Researcher: What surface does this antibody Fv cover on the bacterial UPF0223 protein BL05148?

Target: MEEGYQYPMNEDWSTEEAIDVISFFQAVELAYEKGVERDVLMSAYRRFKEIVPGKAEEKKLCSQFEEASDYSPYQAVKKAKEQTEDTKIKM

Starting design: VH: QVQLVQSGAEVKKPGSSVKVSCKASGYTFDFFSISWVRQAPGQGLEWMGRIVDLLDYKNYAQKFQGRVTITADKSTSTAYMELSSLRSEDTAVYYCARGFIIVRLPANLQYWGQGTTVTVSS VL: QSVLTQPPSASGTPGQRVTISCSGSSSNIGRGVVNWYQQLPGTAPKLLIYDNDYRHRGVPDRFSGSKSGTSASLAISGLQSEDEADYYCAAYDSSTKSGVFGGGIKLTVL

Folding the sequences together gives this model.
Amino acid sequence: MEEGYQYPMNEDWSTEEAIDVISFFQAVELAYEKGVERDVLMSAYRRFKEIVPGKAEEKKLCSQFEEASDYSPYQAVKKAKEQTEDTKIKM
Amino acid sequence: QVQLVQSGAEVKKPGSSVKVSCKASGYTFDFFSISWVRQAPGQGLEWMGRIVDLLDYKNYAQKFQGRVTITADKSTSTAYMELSSLRSEDTAVYYCARGFIIVRLPANLQYWGQGTTVTVSS
Amino acid sequence: QSVLTQPPSASGTPGQRVTISCSGSSSNIGRGVVNWYQQLPGTAPKLLIYDNDYRHRGVPDRFSGSKSGTSASLAISGLQSEDEADYYCAAYDSSTKSGVFGGGIKLTVL
């Protein structure tokens, strides 16, 4: 796990919210690296959407993350949604 | 094949401590949490606490605060639960379980160890 | 007394539909998600339903979960003898910042 970037942040989040947003981006990283279980990624995404319900802010944060990491949260979640089987998501 | 294998049964005296191990395999250890849940004979499940090693985060149920210590060793993929000042009511089966790293989801426990029986008797 | 309340027992006959309830509060079920566990005699618990209504891997679709307000339900349709087990609801409780389980409900298949 090379840490060459920082996760997108909003200073208005509580500590609990910030950790759960980071956990979503870490699930996306895992999807691109070793693979992540579909239910883990989708549960993290649903929690992320509770914290970031607006589409504009979601797009901004995910774009910032993708610019820094080269990993697309959108593509990872899309792949997870398209699978009907409880399998690993590997990007 | 996610697997959690716990250490063997223990018989302990009141006032002593017990340390139960939980060796994990089949997944990226530090990305997931390990929670500890116990079950006294004939009774229900009781959440004790968890560790999210990646985030250097632990939390314990208030009932066990001060008596329980949960640790992890990433290099051996093993979590530990130590319960001190044992009493007869601590007699139970102790389970480890793998959960998510999401703070608000401590009860999303996907895979469980086989359980470790701890008997506290004089 | 458990933070999440479940009746102590329920029963049904093979082929019927049974509903198992779980009552909580605004600090747990009302604000979050509910998970359901099955525990067969002499075994570790097994996750059935997570995040209110998603079936865990390998769980038959005759098991379903739902949540309304501060209460949750696990429904089992087409009841089978192997469904005889203890069932637990579980959630996060924000007031104690802890995971919590219901007291469990023993389902008997007659």

Modeller: It covers a mostly helical face, where hydrophobic and small polar side chains lie among charged ones. All structures and outcomes here are computed predictions, plausible but unconfirmed by measurement. H: and L: mark the binder's heavy and light chains, and target residues have no prefix. Numbering runs sequentially along each chain and follows no antibody scheme. Each round is compared with the reference, the best design so far.

Researcher: How would you describe the impact of H:p.Leu55Phe, in CDR-H2, on binding?

Modeller: Positive, the prediction says. Leucine rests against Ile19, while phenylalanine reaches both Ile19 and Ile22, so the larger ring plausibly covers more of this hydrophobic patch. Elsewhere, H:Phe100 gains contact with Asp39, and H:Arg104 a backbone hydrogen bond to Asp20. The swap is carried forward.

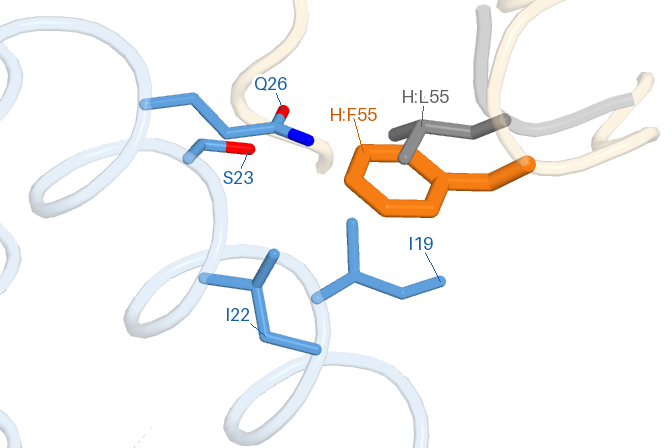
H:p.Leu55Phe is shown with the old side chain gray, the new one orange, and target residues Ile19, Ile22, Ser23 and Gln26 blue. Only one of the repeated predictions is pictured each time, with dashes for its possible hydrogen bonds; a bond that most other predictions lack is treated as absent in the text.

Researcher: Would the H:p.Tyr111Ala variant, in CDR-H3, be preferred over the reference?

Modeller: No, the reference is predicted to bind far better. Tyrosine only grazes Glu37, yet the alanine variant cannot be placed reliably on the target. So faint a contact does not explain the loss; perhaps the ring supports the loop's shape.

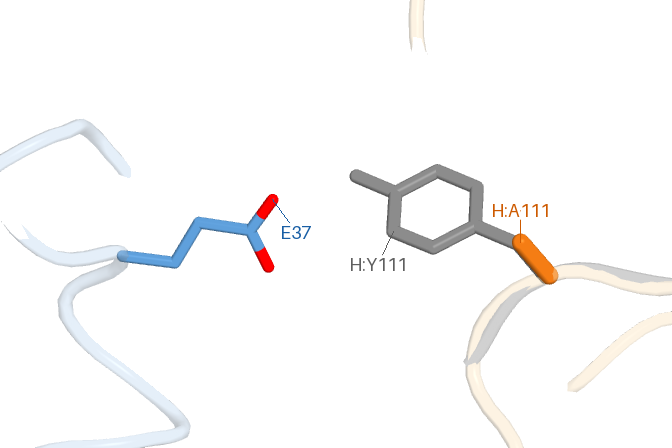
H:p.Tyr111Ala is shown with target residue Glu37.

Researcher: Does H:p.Phe31Leu, in CDR-H1, bring about stronger binding?

Modeller: No, predicted binding weakens. Phenylalanine lies against Gln26 and Leu30, whereas leucine keeps only Leu30. Hydrophobicity alone seems insufficient without the breadth to span both, and phenylalanine stays.

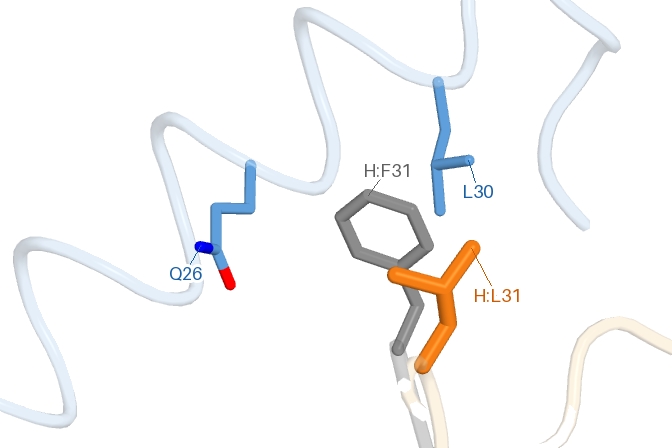
H:p.Phe31Leu is shown with target residues Gln26 and Leu30.

Researcher: What verdict would you give L:p.His56Asn, in CDR-L2?

Modeller: Unfavourable; modelled binding goes down. Histidine brushes Asp39 and Asp86, and asparagine only Asp39. The imidazole may suit this acidic pair better, though such light contacts make that tentative. Histidine is retained.

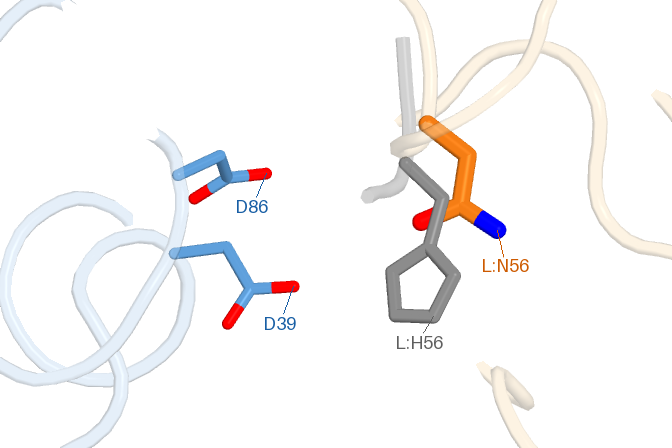
L:p.His56Asn is shown with target residues Asp39 and Asp86.

Researcher: Give a verdict on H:p.Phe100Asn, H:p.Ile101Ser and H:p.Val103Arg together in CDR-H3: tighter, looser, or the same binding?

Modeller: Far looser, as computed, so the reference stands. There, H:Phe100 meets Asp39, Val40 and Ser43, and H:Ile101 meets Ser23. H:Val103 sits against Glu16 and Ile19, with its backbone hydrogen-bonded to Asp20. The variant has no dependable placement. Making this hydrophobic stretch polar probably removes much of its packing, but no single swap can be blamed.

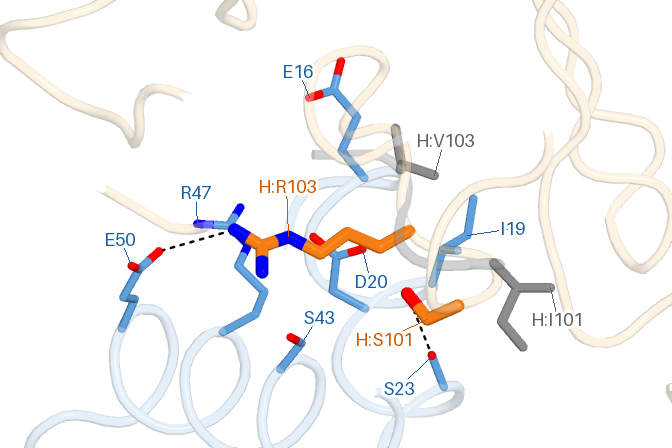
H:p.Val103Arg and H:p.Ile101Ser are shown with target residues including Glu16, Ile19, Asp20 and Ser23.

Researcher: What impact does H:p.Thr28His, in CDR-H1, have?

Modeller: A strongly negative one is predicted. Threonine lies just within reach of Lys34, and with histidine the binding arrangement becomes uncertain. The ring may be too bulky here, but the contacts do not establish that. Threonine stays.

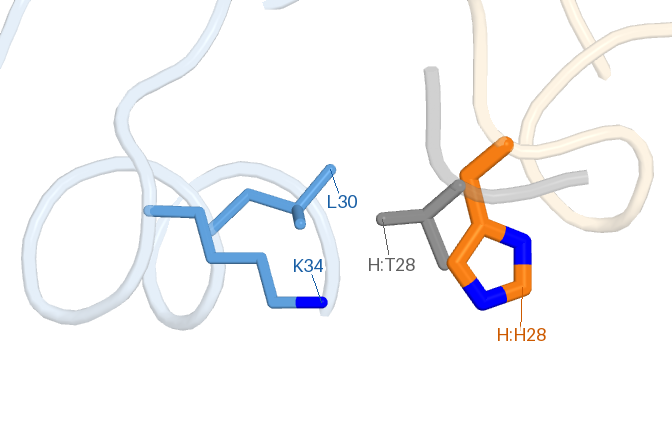
H:p.Thr28His is shown with target residues Leu30 and Lys34.

Researcher: Would a variant combining H:p.Leu54Arg in CDR-H2, H:p.Phe100Tyr in CDR-H3 and L:p.Ser94Asp in CDR-L3 be preferred?

Modeller: Yes, it is expected to bind far better and becomes the reference. Where H:Phe100 touches Asp39, Val40 and Ser43, tyrosine nestles against Ser23, Ala27 and Val40. It also hydrogen-bonds to Gln26 and the backbones of Ser23 and Ala27, as its hydroxyl gives the ring a polar anchor. H:Arg54 skims Gln26 just as leucine does, and neither L:Ser94 nor L:Asp94 holds a lasting contact.

Elsewhere, H:Phe31 gains a backbone hydrogen bond to Gln26, H:Tyr111 bonds to Glu37 and H:Ile102 reaches Ser43, while H:Phe32 loses Val40 and H:Gln110 its bond to Asp39. Tyrosine shows the most visible change, but the gain belongs to the three swaps together.

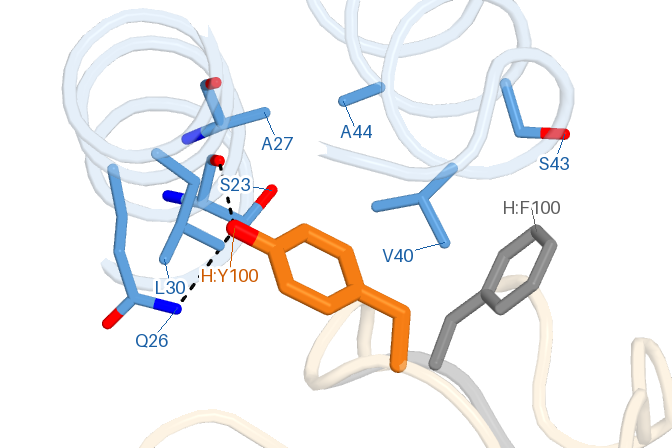
H:p.Phe100Tyr is shown with target residues including Ser23, Gln26, Ala27 and Val40.

Researcher: Does H:p.Ile102Gln, in CDR-H3, strengthen binding?

Modeller: No, predicted binding weakens sharply. Isoleucine fits against Asp20, Ser43, Ala44 and Arg47, while the glutamine variant yields no trustworthy complex. Even charged residues offer carbon surfaces, which a branched hydrocarbon may cover better than a flexible amide. Isoleucine remains.

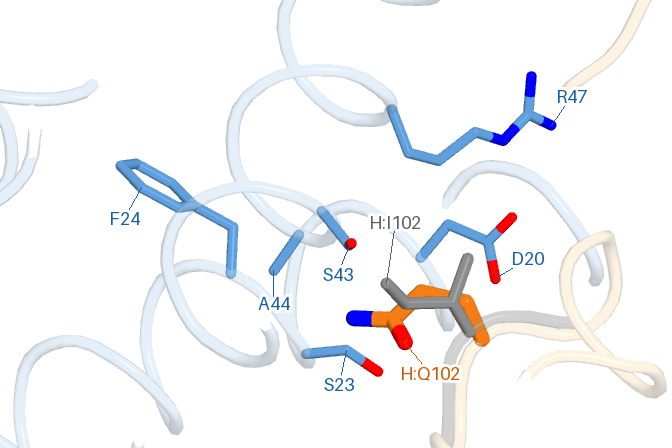
H:p.Ile102Gln is shown with target residues including Asp20, Ser43, Ala44 and Arg47.

Researcher: What is your verdict on H:p.Val52Leu, in CDR-H2?

Modeller: Favourable; computed binding goes up, and the swap joins the reference. Valine has no consistent target contact, and leucine just reaches Ile19. Meanwhile H:Tyr100 gains Ala44, H:Val103 packs against Asp20, and the H:Ile101 backbone bonds to Ser23, although H:Ile102 loses Ser43. The longer side chain may help indirectly, by settling CDR-H3.

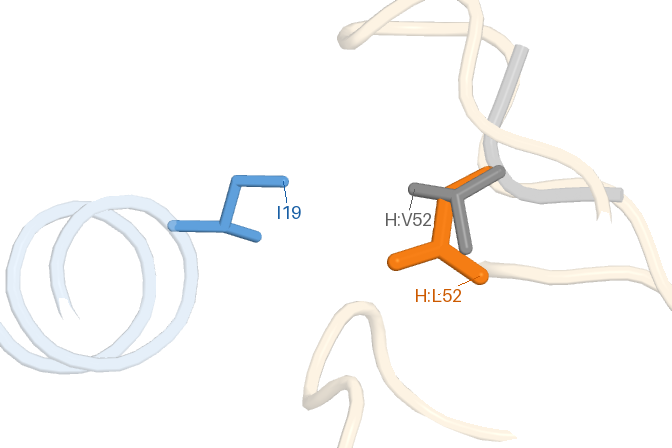
H:p.Val52Leu is shown with target residue Ile19.

Researcher: Is binding tighter, looser or the same with H:p.Ile101Trp, in CDR-H3?

Modeller: Looser, by prediction. Tryptophan keeps isoleucine's packing and backbone bond with Ser23, spreads onto Gln26, Ala27 and Val40, and adds hydrogen bonds to Gln26 and the Ser23 backbone. However, H:Tyr100 loses its hold on Ser23, and H:Phe31 its bond to Gln26. The indole appears to compete for its neighbour's site, and the swap is dropped.

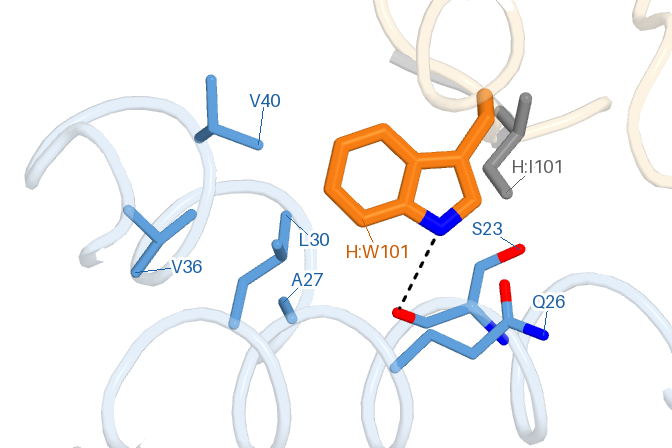
H:p.Ile101Trp is shown with target residues including Ser23, Gln26, Ala27 and Val40.

Researcher: How would you describe the impact of the framework swap L:p.Tyr50Trp?

Modeller: Negative, on the modelled evidence. Tyrosine hydrogen-bonds to Arg38 and leans on Asp39. Tryptophan keeps Asp39, adds Met42 and Asp86, and bonds to Asp86 in place of Arg38. H:Tyr100 trades Ser23 for Asp39, and H:Phe31 loses its Gln26 bond, suggesting that extra bulk here disturbs the heavy chain's fit. Tyrosine is kept.

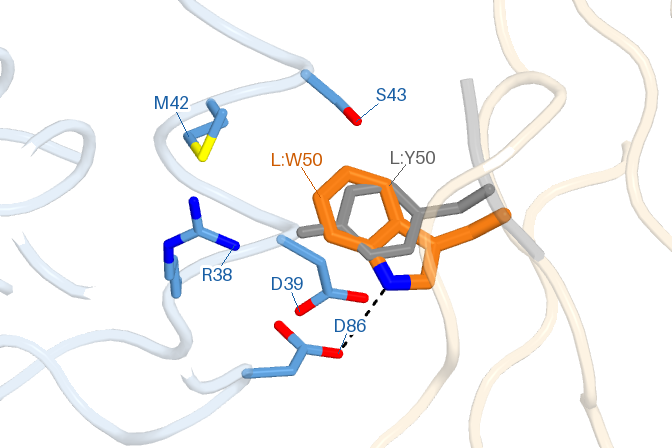
L:p.Tyr50Trp is shown with target residues including Arg38, Asp39, Met42 and Asp86.

Researcher: Would H:p.Ile101Tyr be preferred for engaging the target?

Modeller: No, the reference is expected to bind far better. Both residues touch Ser23 and bond to it through their backbone. With tyrosine, though, H:Phe31 and H:Tyr100 lose their hydrogen bonds to Gln26, and H:Tyr100 leaves Ala44. As with tryptophan, an aromatic ring here seems to unsettle its neighbours.

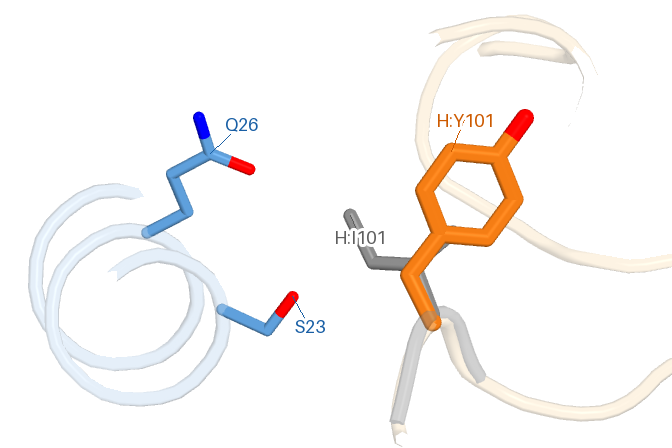
H:p.Ile101Tyr is shown with target residues Ser23 and Gln26.

Researcher: Does H:p.Tyr100Arg bring about stronger binding?

Modeller: No, modelled binding weakens greatly, so tyrosine stays. Arginine makes a salt bridge with Asp39 and keeps Val40, but gives up tyrosine's contacts with Ser23, Gln26, Ala27 and Ala44. The binder shifts, H:Ile101 stops packing against Ser23, and H:Leu105 loses Ser43. A charge pair apparently cannot replace a ring that both packs and hydrogen-bonds.

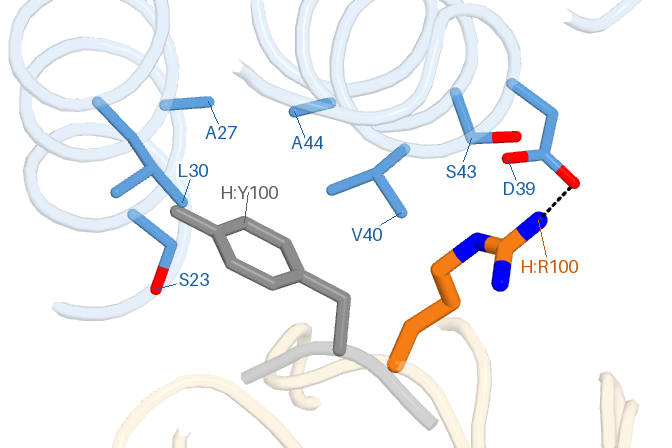
H:p.Tyr100Arg is shown with target residues including Ser23, Ala27, Asp39 and Val40.

Researcher: What verdict would you give H:p.Ile102Gln on the current reference, which carries H:Leu52?

Modeller: Unfavourable; predicted binding goes down. Glutamine keeps isoleucine's contacts with Asp20, Ala44 and Arg47 and adds Ser23. But H:Tyr100 loses Ser23 and bonds to Asp39, while H:Phe31 loses its Gln26 bond. That rearrangement, or the cost of shielding an amide from water, may outweigh the addition. Isoleucine stays.

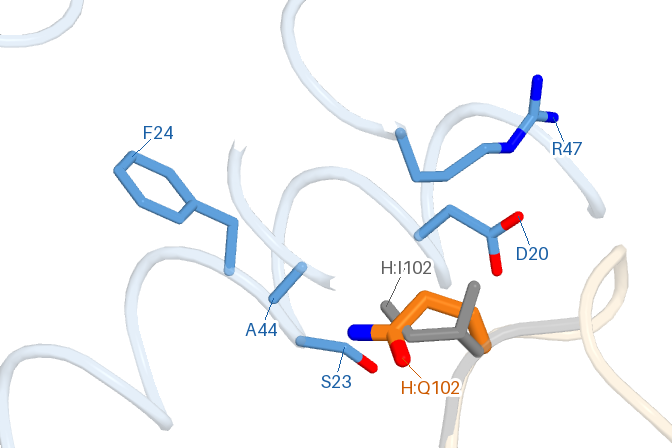
H:p.Ile102Gln is shown with target residues including Asp20, Ser23, Ala44 and Arg47.

Researcher: Give a verdict on H:p.Phe31Lys, H:p.Leu52Glu and H:p.Ile101Leu, one in each heavy-chain CDR: tighter, looser or the same?

Modeller: Much looser is the prediction, and none is kept. In the reference, H:Phe31 engages Gln26 and Leu30, H:Leu52 grazes Ile19, and H:Ile101 holds Ser23. The variant cannot be positioned with confidence. Putting charges beside hydrophobic target residues may be costly, but this round does not separate the swaps.

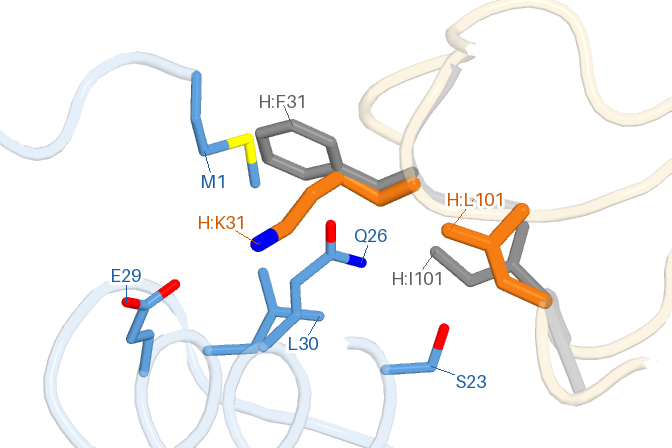
H:p.Phe31Lys and H:p.Ile101Leu are shown laid onto the reference pose, with target residues including Ser23, Gln26, Glu29 and Leu30.

Researcher: Which design ranks highest overall?

Modeller: The one carrying H:p.Val52Leu, H:p.Leu54Arg, H:p.Leu55Phe, H:p.Phe100Tyr and L:p.Ser94Asp. It is predicted to bind far better than the start, with a confidently modelled interface.

Its sequence: VH: QVQLVQSGAEVKKPGSSVKVSCKASGYTFDFFSISWVRQAPGQGLEWMGRILDRFDYKNYAQKFQGRVTITADKSTSTAYMELSSLRSEDTAVYYCARGYIIVRLPANLQYWGQGTTVTVSS VL: QSVLTQPPSASGTPGQRVTISCSGSSSNIGRGVVNWYQQLPGTAPKLLIYDNDYRHRGVPDRFSGSKSGTSASLAISGLQSEDEADYYCAAYDDSTKSGVFGGGIKLTVL

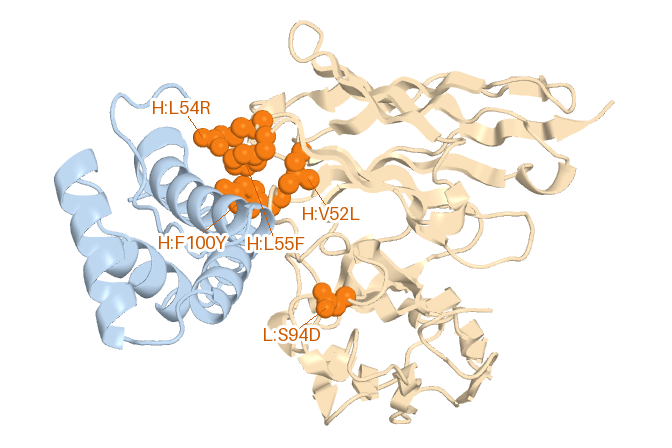
The whole final complex is shown with the target pale blue, the binder pale orange, and side chains that differ from the start as orange spheres.

Researcher: What does this target want from a binder?

Modeller: The predictions favour a CDR-H3 that pairs hydrophobic packing with hydrogen bonds. H:Tyr100 supplies a hydroxyl-bearing ring among Ser23, Gln26, Ala27 and Val40, followed by branched aliphatic side chains at H:Ile101, H:Ile102 and H:Val103. Phenylalanine outranks leucine at H:Phe31, over Gln26 and Leu30, and at H:Phe55, over Ile19 and Ile22, with H:Leu52 also near Ile19.

The target's charged residues take polar partners. H:Thr28 bonds to Lys34 and L:Tyr50 to Arg38, while H:Arg98 and L:Asp51, neither varied here, form salt bridges with Glu37 and Arg46. The predictions also favour keeping H:Tyr111 and L:His56.

They disfavour aromatic bulk in place of H:Ile101, glutamine for H:Ile102, arginine for H:Tyr100 and tryptophan for L:Tyr50. Extra contacts at one position are not expected to help when they cost H:Tyr100 and H:Phe31 their hydrogen bonds to the target helix.